# Fitting a nanobody to an Alicyclobacillus NAD-binding protein

A surface that mixes nonpolar and charged side chains poses a chemical problem: burying hydrocarbon is favorable, but stripping water from a nearby charge is costly. Such a surface, formed by helices and loops of an NAD-binding protein from Alicyclobacillus, was the target for a 116-residue nanobody. All structures and binding effects described here were predicted by computation, and none was measured.

Target sequence: MPKLLIAAFGKESLTYVRRARQLGLHVRVLDCVDAYHVRLLQWFGDDLLQVHGRRNQVREKVAVEHFDVAIVHEDENFVKTALITQSLREAGIPQVMVVTRDAVRKSVYRRCGAHQVIVANSVDQAWMKLHTSLPSYVTA

Starting nanobody: QLQLVESGGGLVQAGGSMRLSCAASGSITGLIMGWHRQAPGKQRELVAAITPYAPLYDDSVKGRFTISRDNTKNTVYLQMNSLKVEDTAVYYCARYHGFDFSGAYWGQGTQVTVSS

Residues are numbered sequentially along each chain, without an antibody numbering scheme. Each mutant was made from, and compared with, the best design up to that point, called the parent.

## The CDR2 and CDR3 loops

F99Y was predicted to leave binding to the target essentially unchanged. The edit added a hydroxyl to an aromatic ring in the binder's CDR3. Neither the starting nanobody nor the mutant could be placed reliably on the target, so there were no contacts to interpret, and the starting design remained the parent.

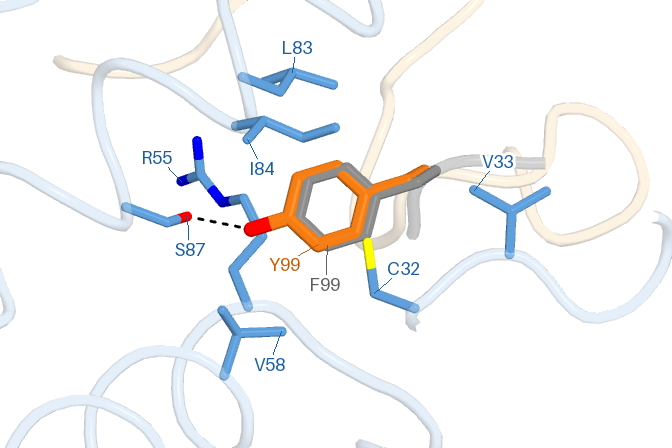
F99Y near target Cys32, Arg55, Val58, Leu83 and Ile84, with the old side chain in gray, the new one in orange and target residues in blue. Here and below, any dashes link polar atoms that lie close in one sampled model; the discussion ignores those that don't recur across predictions.

Our model estimated that D58W and Y96M together did not appreciably change binding. An acid in CDR2 became a large aromatic residue, and a ring in CDR3 became a flexible thioether. The binder's placement stayed uncertain, and neither edit was kept.

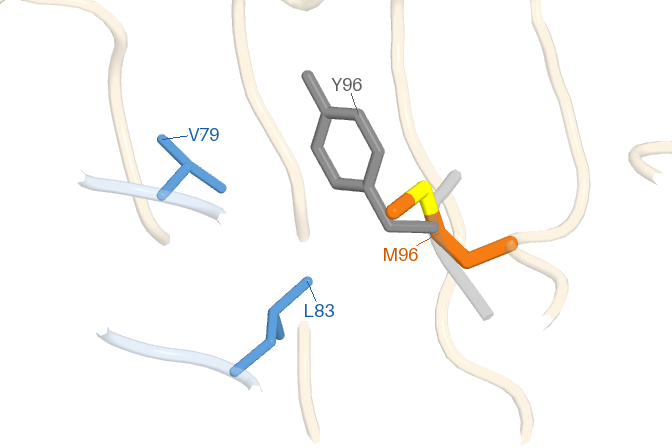
Y96M with target Val79 and Leu83.

L56M, when placed in the parent, favorably shifted predicted binding. With leucine at this CDR2 position the nanobody had no well-defined orientation; with methionine it acquired one, in which Met56 lay against target Phe78, Val79, Ala82 and Val108. The longer, unbranched side chain probably adapted better to this nonpolar patch. The mutant became the parent.

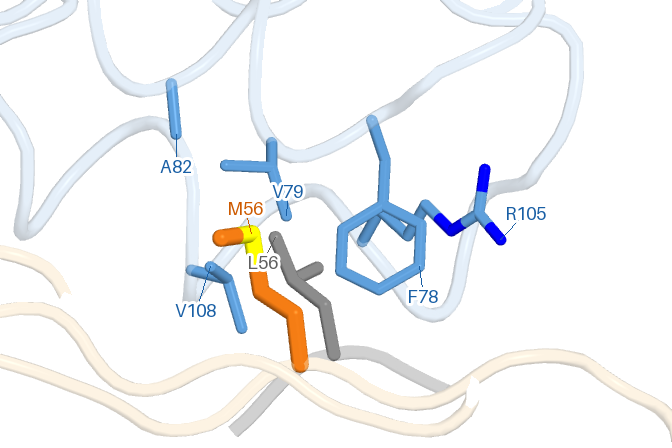
L56M with target Phe78, Val79, Ala82, Arg105 and Val108.

A49D was predicted to weaken binding. Ala49 of CDR2 had rested against target Val79, and with aspartate there the complex could no longer be modelled with confidence. A carboxylate beside valine would likely have lost water without gaining a polar partner. Alanine was retained.

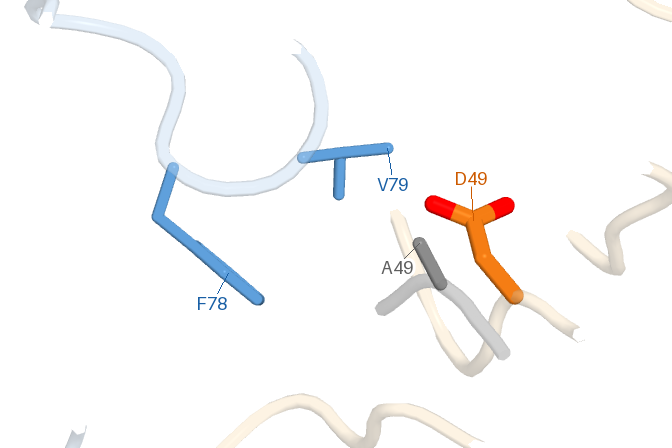
A49D with target Phe78 and Val79.

By our model's estimate, D100E made little difference to binding. Asp100 in CDR3 had only grazed target Asp34, whereas the longer glutamate lay against Val33 and Asp34 and hydrogen-bonded to the Asp34 backbone. It also brought like charges together, which may have cancelled the gain. The parent stayed as it was.

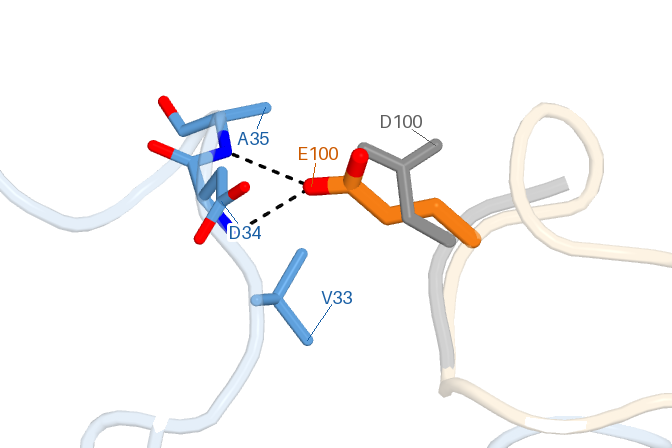
D100E with target Val33, Asp34 and Ala35.

D58Y, introduced into the parent, left predicted binding about where it was. Tyrosine at this CDR2 position packed against target Phe78, which aspartate had scarcely reached. The contacts did not explain why the added packing brought no benefit, and the edit was set aside.

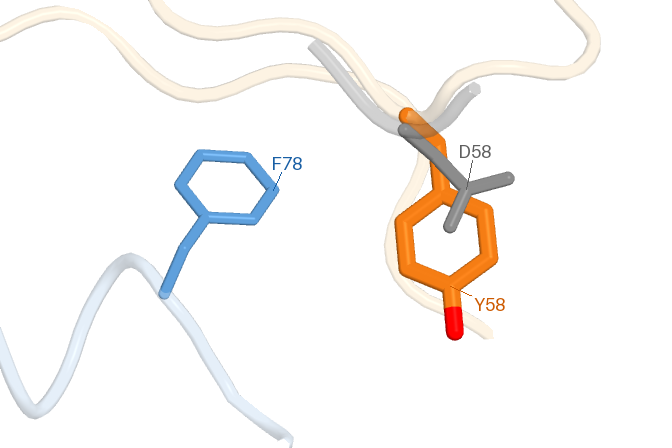
D58Y with target Phe78.

## The middle of CDR3

F99E and S102E together were predicted to strengthen binding. Binder Phe99 had nestled among target Cys32, Arg55, Val58, Leu83 and Ile84. Glu99 instead formed a salt bridge with Arg54 and a hydrogen bond between its own backbone and that of Arg55. Binder Ser102 had lacked a consistent partner, while Glu102 touched target Val33 and hydrogen-bonded to the backbone of Asp34, although close to that residue's negative charge.

The whole nanobody also shifted. Its Ile32 met target Val79, Leu46 met Asn77 and Met56 met Arg105, while its Ala54 left target Arg111, Met56 left Ala82 and Phe101 left Asn77. A more acidic loop plausibly suited the nearby arginines, but neither edit could be credited alone. Both were carried forward.

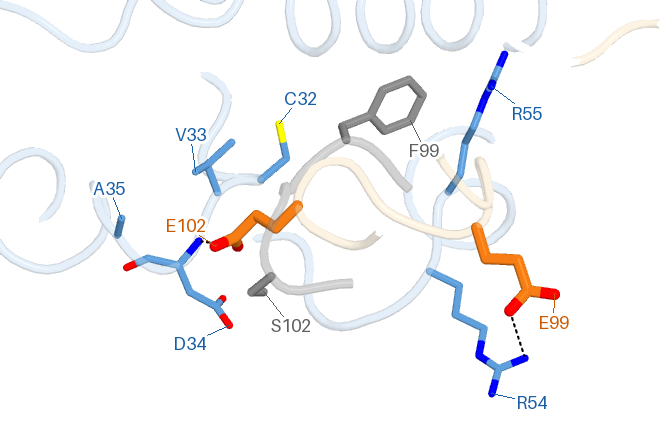
F99E and S102E with target Val33, Asp34, Arg54 and Arg55, the old binder superimposed on the new pose.

Our model estimated that E102F diminished binding. Phenylalanine packed against target Cys32, Val33 and Lys80 and removed the like charge beside Asp34, but the hydrogen bond to the Asp34 backbone disappeared, as did the contact of binder Phe101 with target Ser87. Polar interactions seemed to be worth more here than nonpolar bulk, and Glu102 stayed.

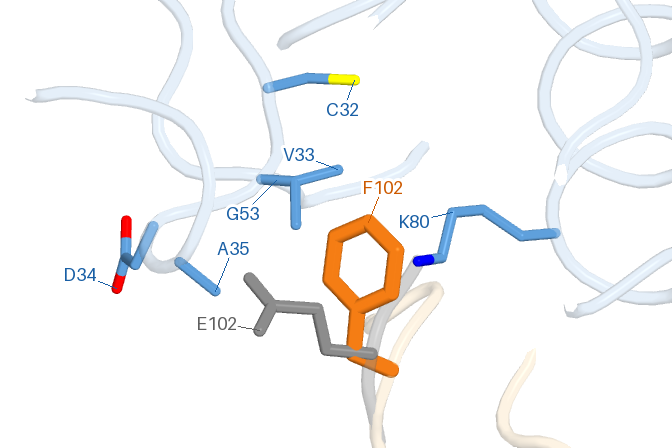
E102F with target Cys32, Val33, Asp34 and Lys80.

## The CDR2 tip and the flanks of CDR3

Y53D, when placed in the parent, unfavorably shifted computed binding. Both the old and new CDR2 side chains lay against target Arg111, but aspartate formed no salt bridge with it, and binder Met56 lost contact with target Arg105. A broad ring may have matched the flat guanidinium group of arginine better than a short acid could. The edit was discarded.

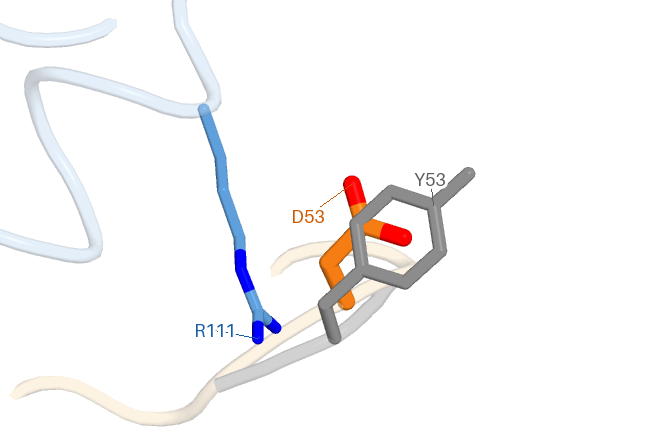
Y53D with target Arg111.

A104D was predicted to strengthen binding. Neither alanine nor aspartate at this CDR3 position made lasting contact with the target, so the effect appeared to be indirect. Binder Phe101 gained contact with target Gly53, and Glu102 exchanged its Val33 and Asp34 contacts for a salt bridge with target Lys80, while Glu99 lost its bridge to target Arg54. An altered loop shape or a general attraction to the basic surface could have been responsible. This mutant became the parent.

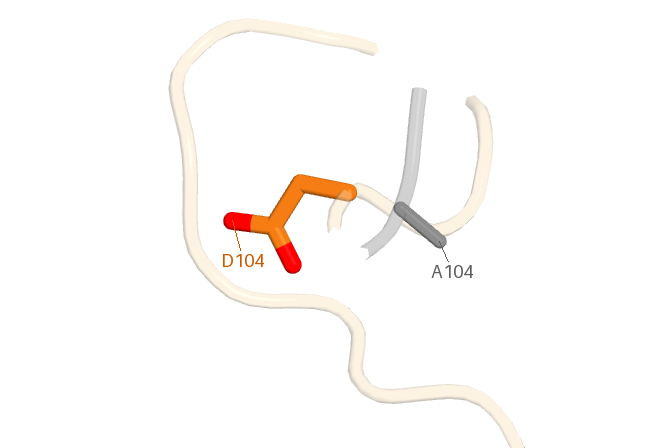
A104D, with no target residue near enough to be drawn.

In our model, G98V reduced binding. The backbone of Gly98 in CDR3 had hydrogen-bonded to target Arg55. Valine lost that bond and merely brushed target Leu83, and binder Phe101 parted from target Gly53. Glycine can adopt backbone angles that a branched residue resists, and the loop may have depended on that freedom. Gly98 was retained.

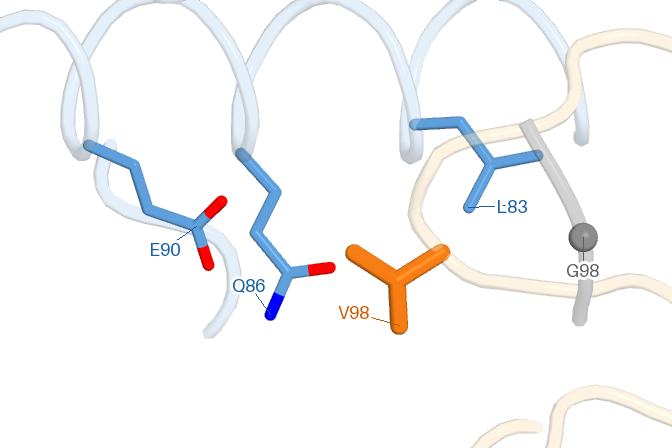
G98V with target Leu83, Gln86 and Glu90, the old binder superimposed on the new pose.

Y53Q, made in the parent, moved predicted binding in an unfavorable direction. Glutamine still lay against target Arg111, so the contacts alone did not account for the loss. Since an acid and a neutral amide had both fallen short of tyrosine, the aromatic ring was probably the useful feature. Tyr53 remained in the binder.

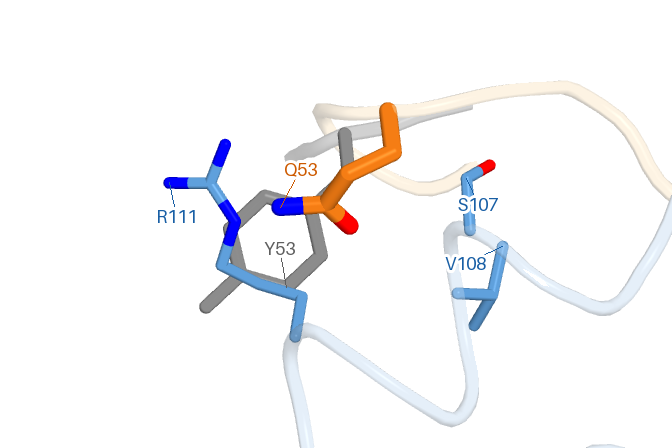
Y53Q with target Ser107, Val108 and Arg111.

## CDR2 at the helices and CDR3 at the target loop

A54Y and M56W together were predicted to weaken binding greatly. In the parent's CDR2, Ala54 had lightly touched target Val108, and Met56 had fitted against Phe78, Arg105 and Val108. With both positions enlarged, no dependable arrangement of the complex emerged. Crowding was a likely cause, although it could not be assigned to either edit, and both were dropped.

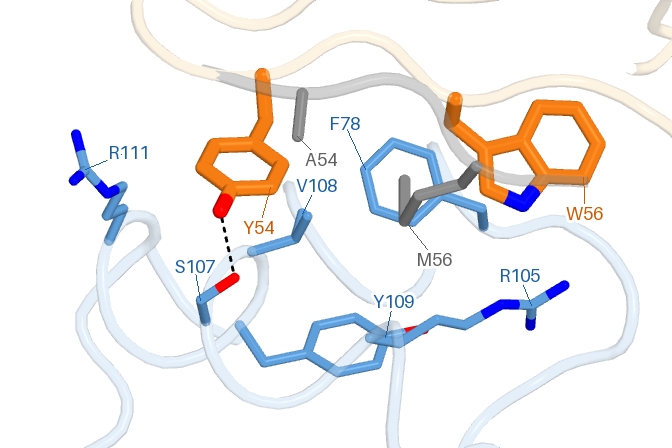
A54Y and M56W with target Phe78, Arg105, Val108, Tyr109 and Arg111.

Our model estimated that D100E, made in the current parent, boosted binding. Binder Asp100 had only skimmed target Gly53, Arg55 and Leu83, whereas glutamate, longer by a methylene group, formed a salt bridge with Arg54. The same edit had been neutral before the nanobody shifted, when it faced target Asp34. Its value thus appeared to depend on which charge lay within reach. This time it was kept.

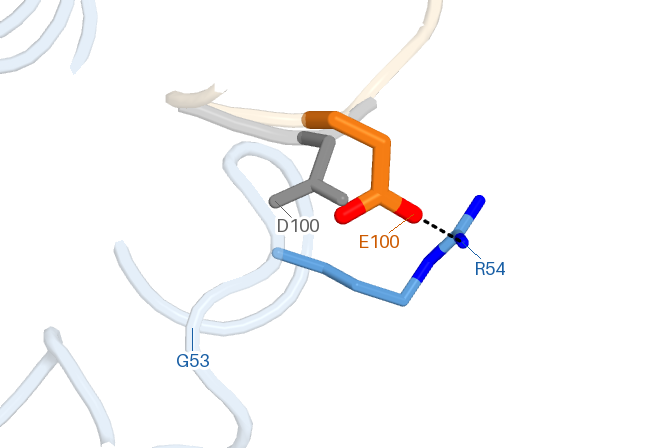
D100E with target Gly53 and Arg54.

T51I, when placed in the parent, shifted predicted binding sharply for the worse. Isoleucine at this CDR2 position pressed against target Val108, which threonine had hardly touched, and binder Met56 gained contact with target Tyr109. However, binder Tyr53 came away from target Arg111, and Phe101 from target Arg54. The extra bulk may have improved local packing at the expense of the seating of both loops. The edit was not kept.

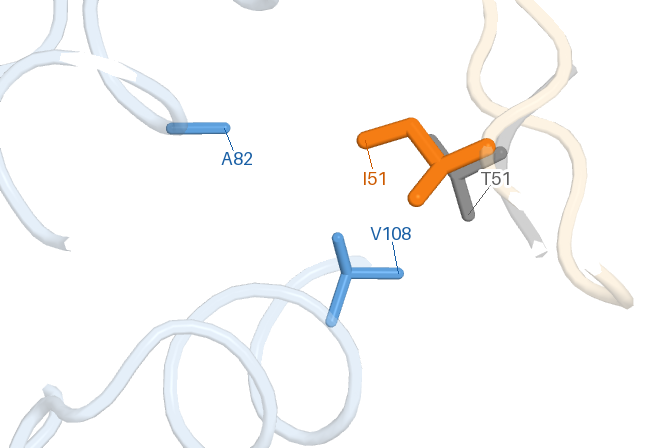
T51I with target Ala82 and Val108.

## The whole interface

The best design carried L56M, F99E, D100E, S102E and A104D. Its predicted binding was far better than that of the starting nanobody, and its interface was modelled with confidence.

Final nanobody: QLQLVESGGGLVQAGGSMRLSCAASGSITGLIMGWHRQAPGKQRELVAAITPYAPMYDDSVKGRFTISRDNTKNTVYLQMNSLKVEDTAVYYCARYHGEEFEGDYWGQGTQVTVSS

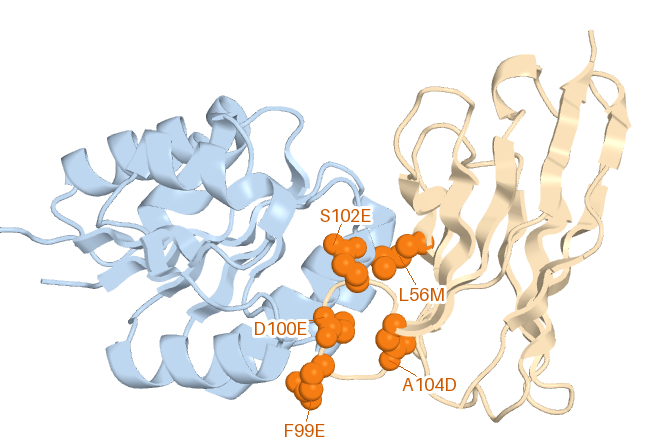
The final complex, with the target in pale blue, the binder in pale orange and side chains that differ from the start as orange spheres.

The predictions favored a binder that covered the target's nonpolar patches and paired with the surrounding charges. Binder Ile32, Leu46 and Tyr96 gathered around target Val79, and Phe101 lay among residues including Cys32, Val58, Leu83 and Ile84. In CDR2, the preferred side chains were a flexible methionine at position 56, against target Phe78, Arg105 and Val108, and an aromatic ring at 53, against Arg111.

In CDR3, the predictions favored acids long enough to reach basic partners: binder Glu99 paired with target Arg59, Glu100 with Arg54 and Glu102 with Lys80. Asp104 appeared to help indirectly, and glycine at 98 preserved a backbone hydrogen bond to target Arg55. Framework Asp59 and Lys62 added salt bridges to target Arg101 and Asp102, respectively, although no edit tested their importance.

Negative charge was not favored everywhere, since aspartate at binder position 49 or 53 lowered predicted binding. The predictions also argued against glutamine at 53, valine at 98 and phenylalanine at 102, and most strongly against added bulk in CDR2, whether at 51 or at 54 and 56 together.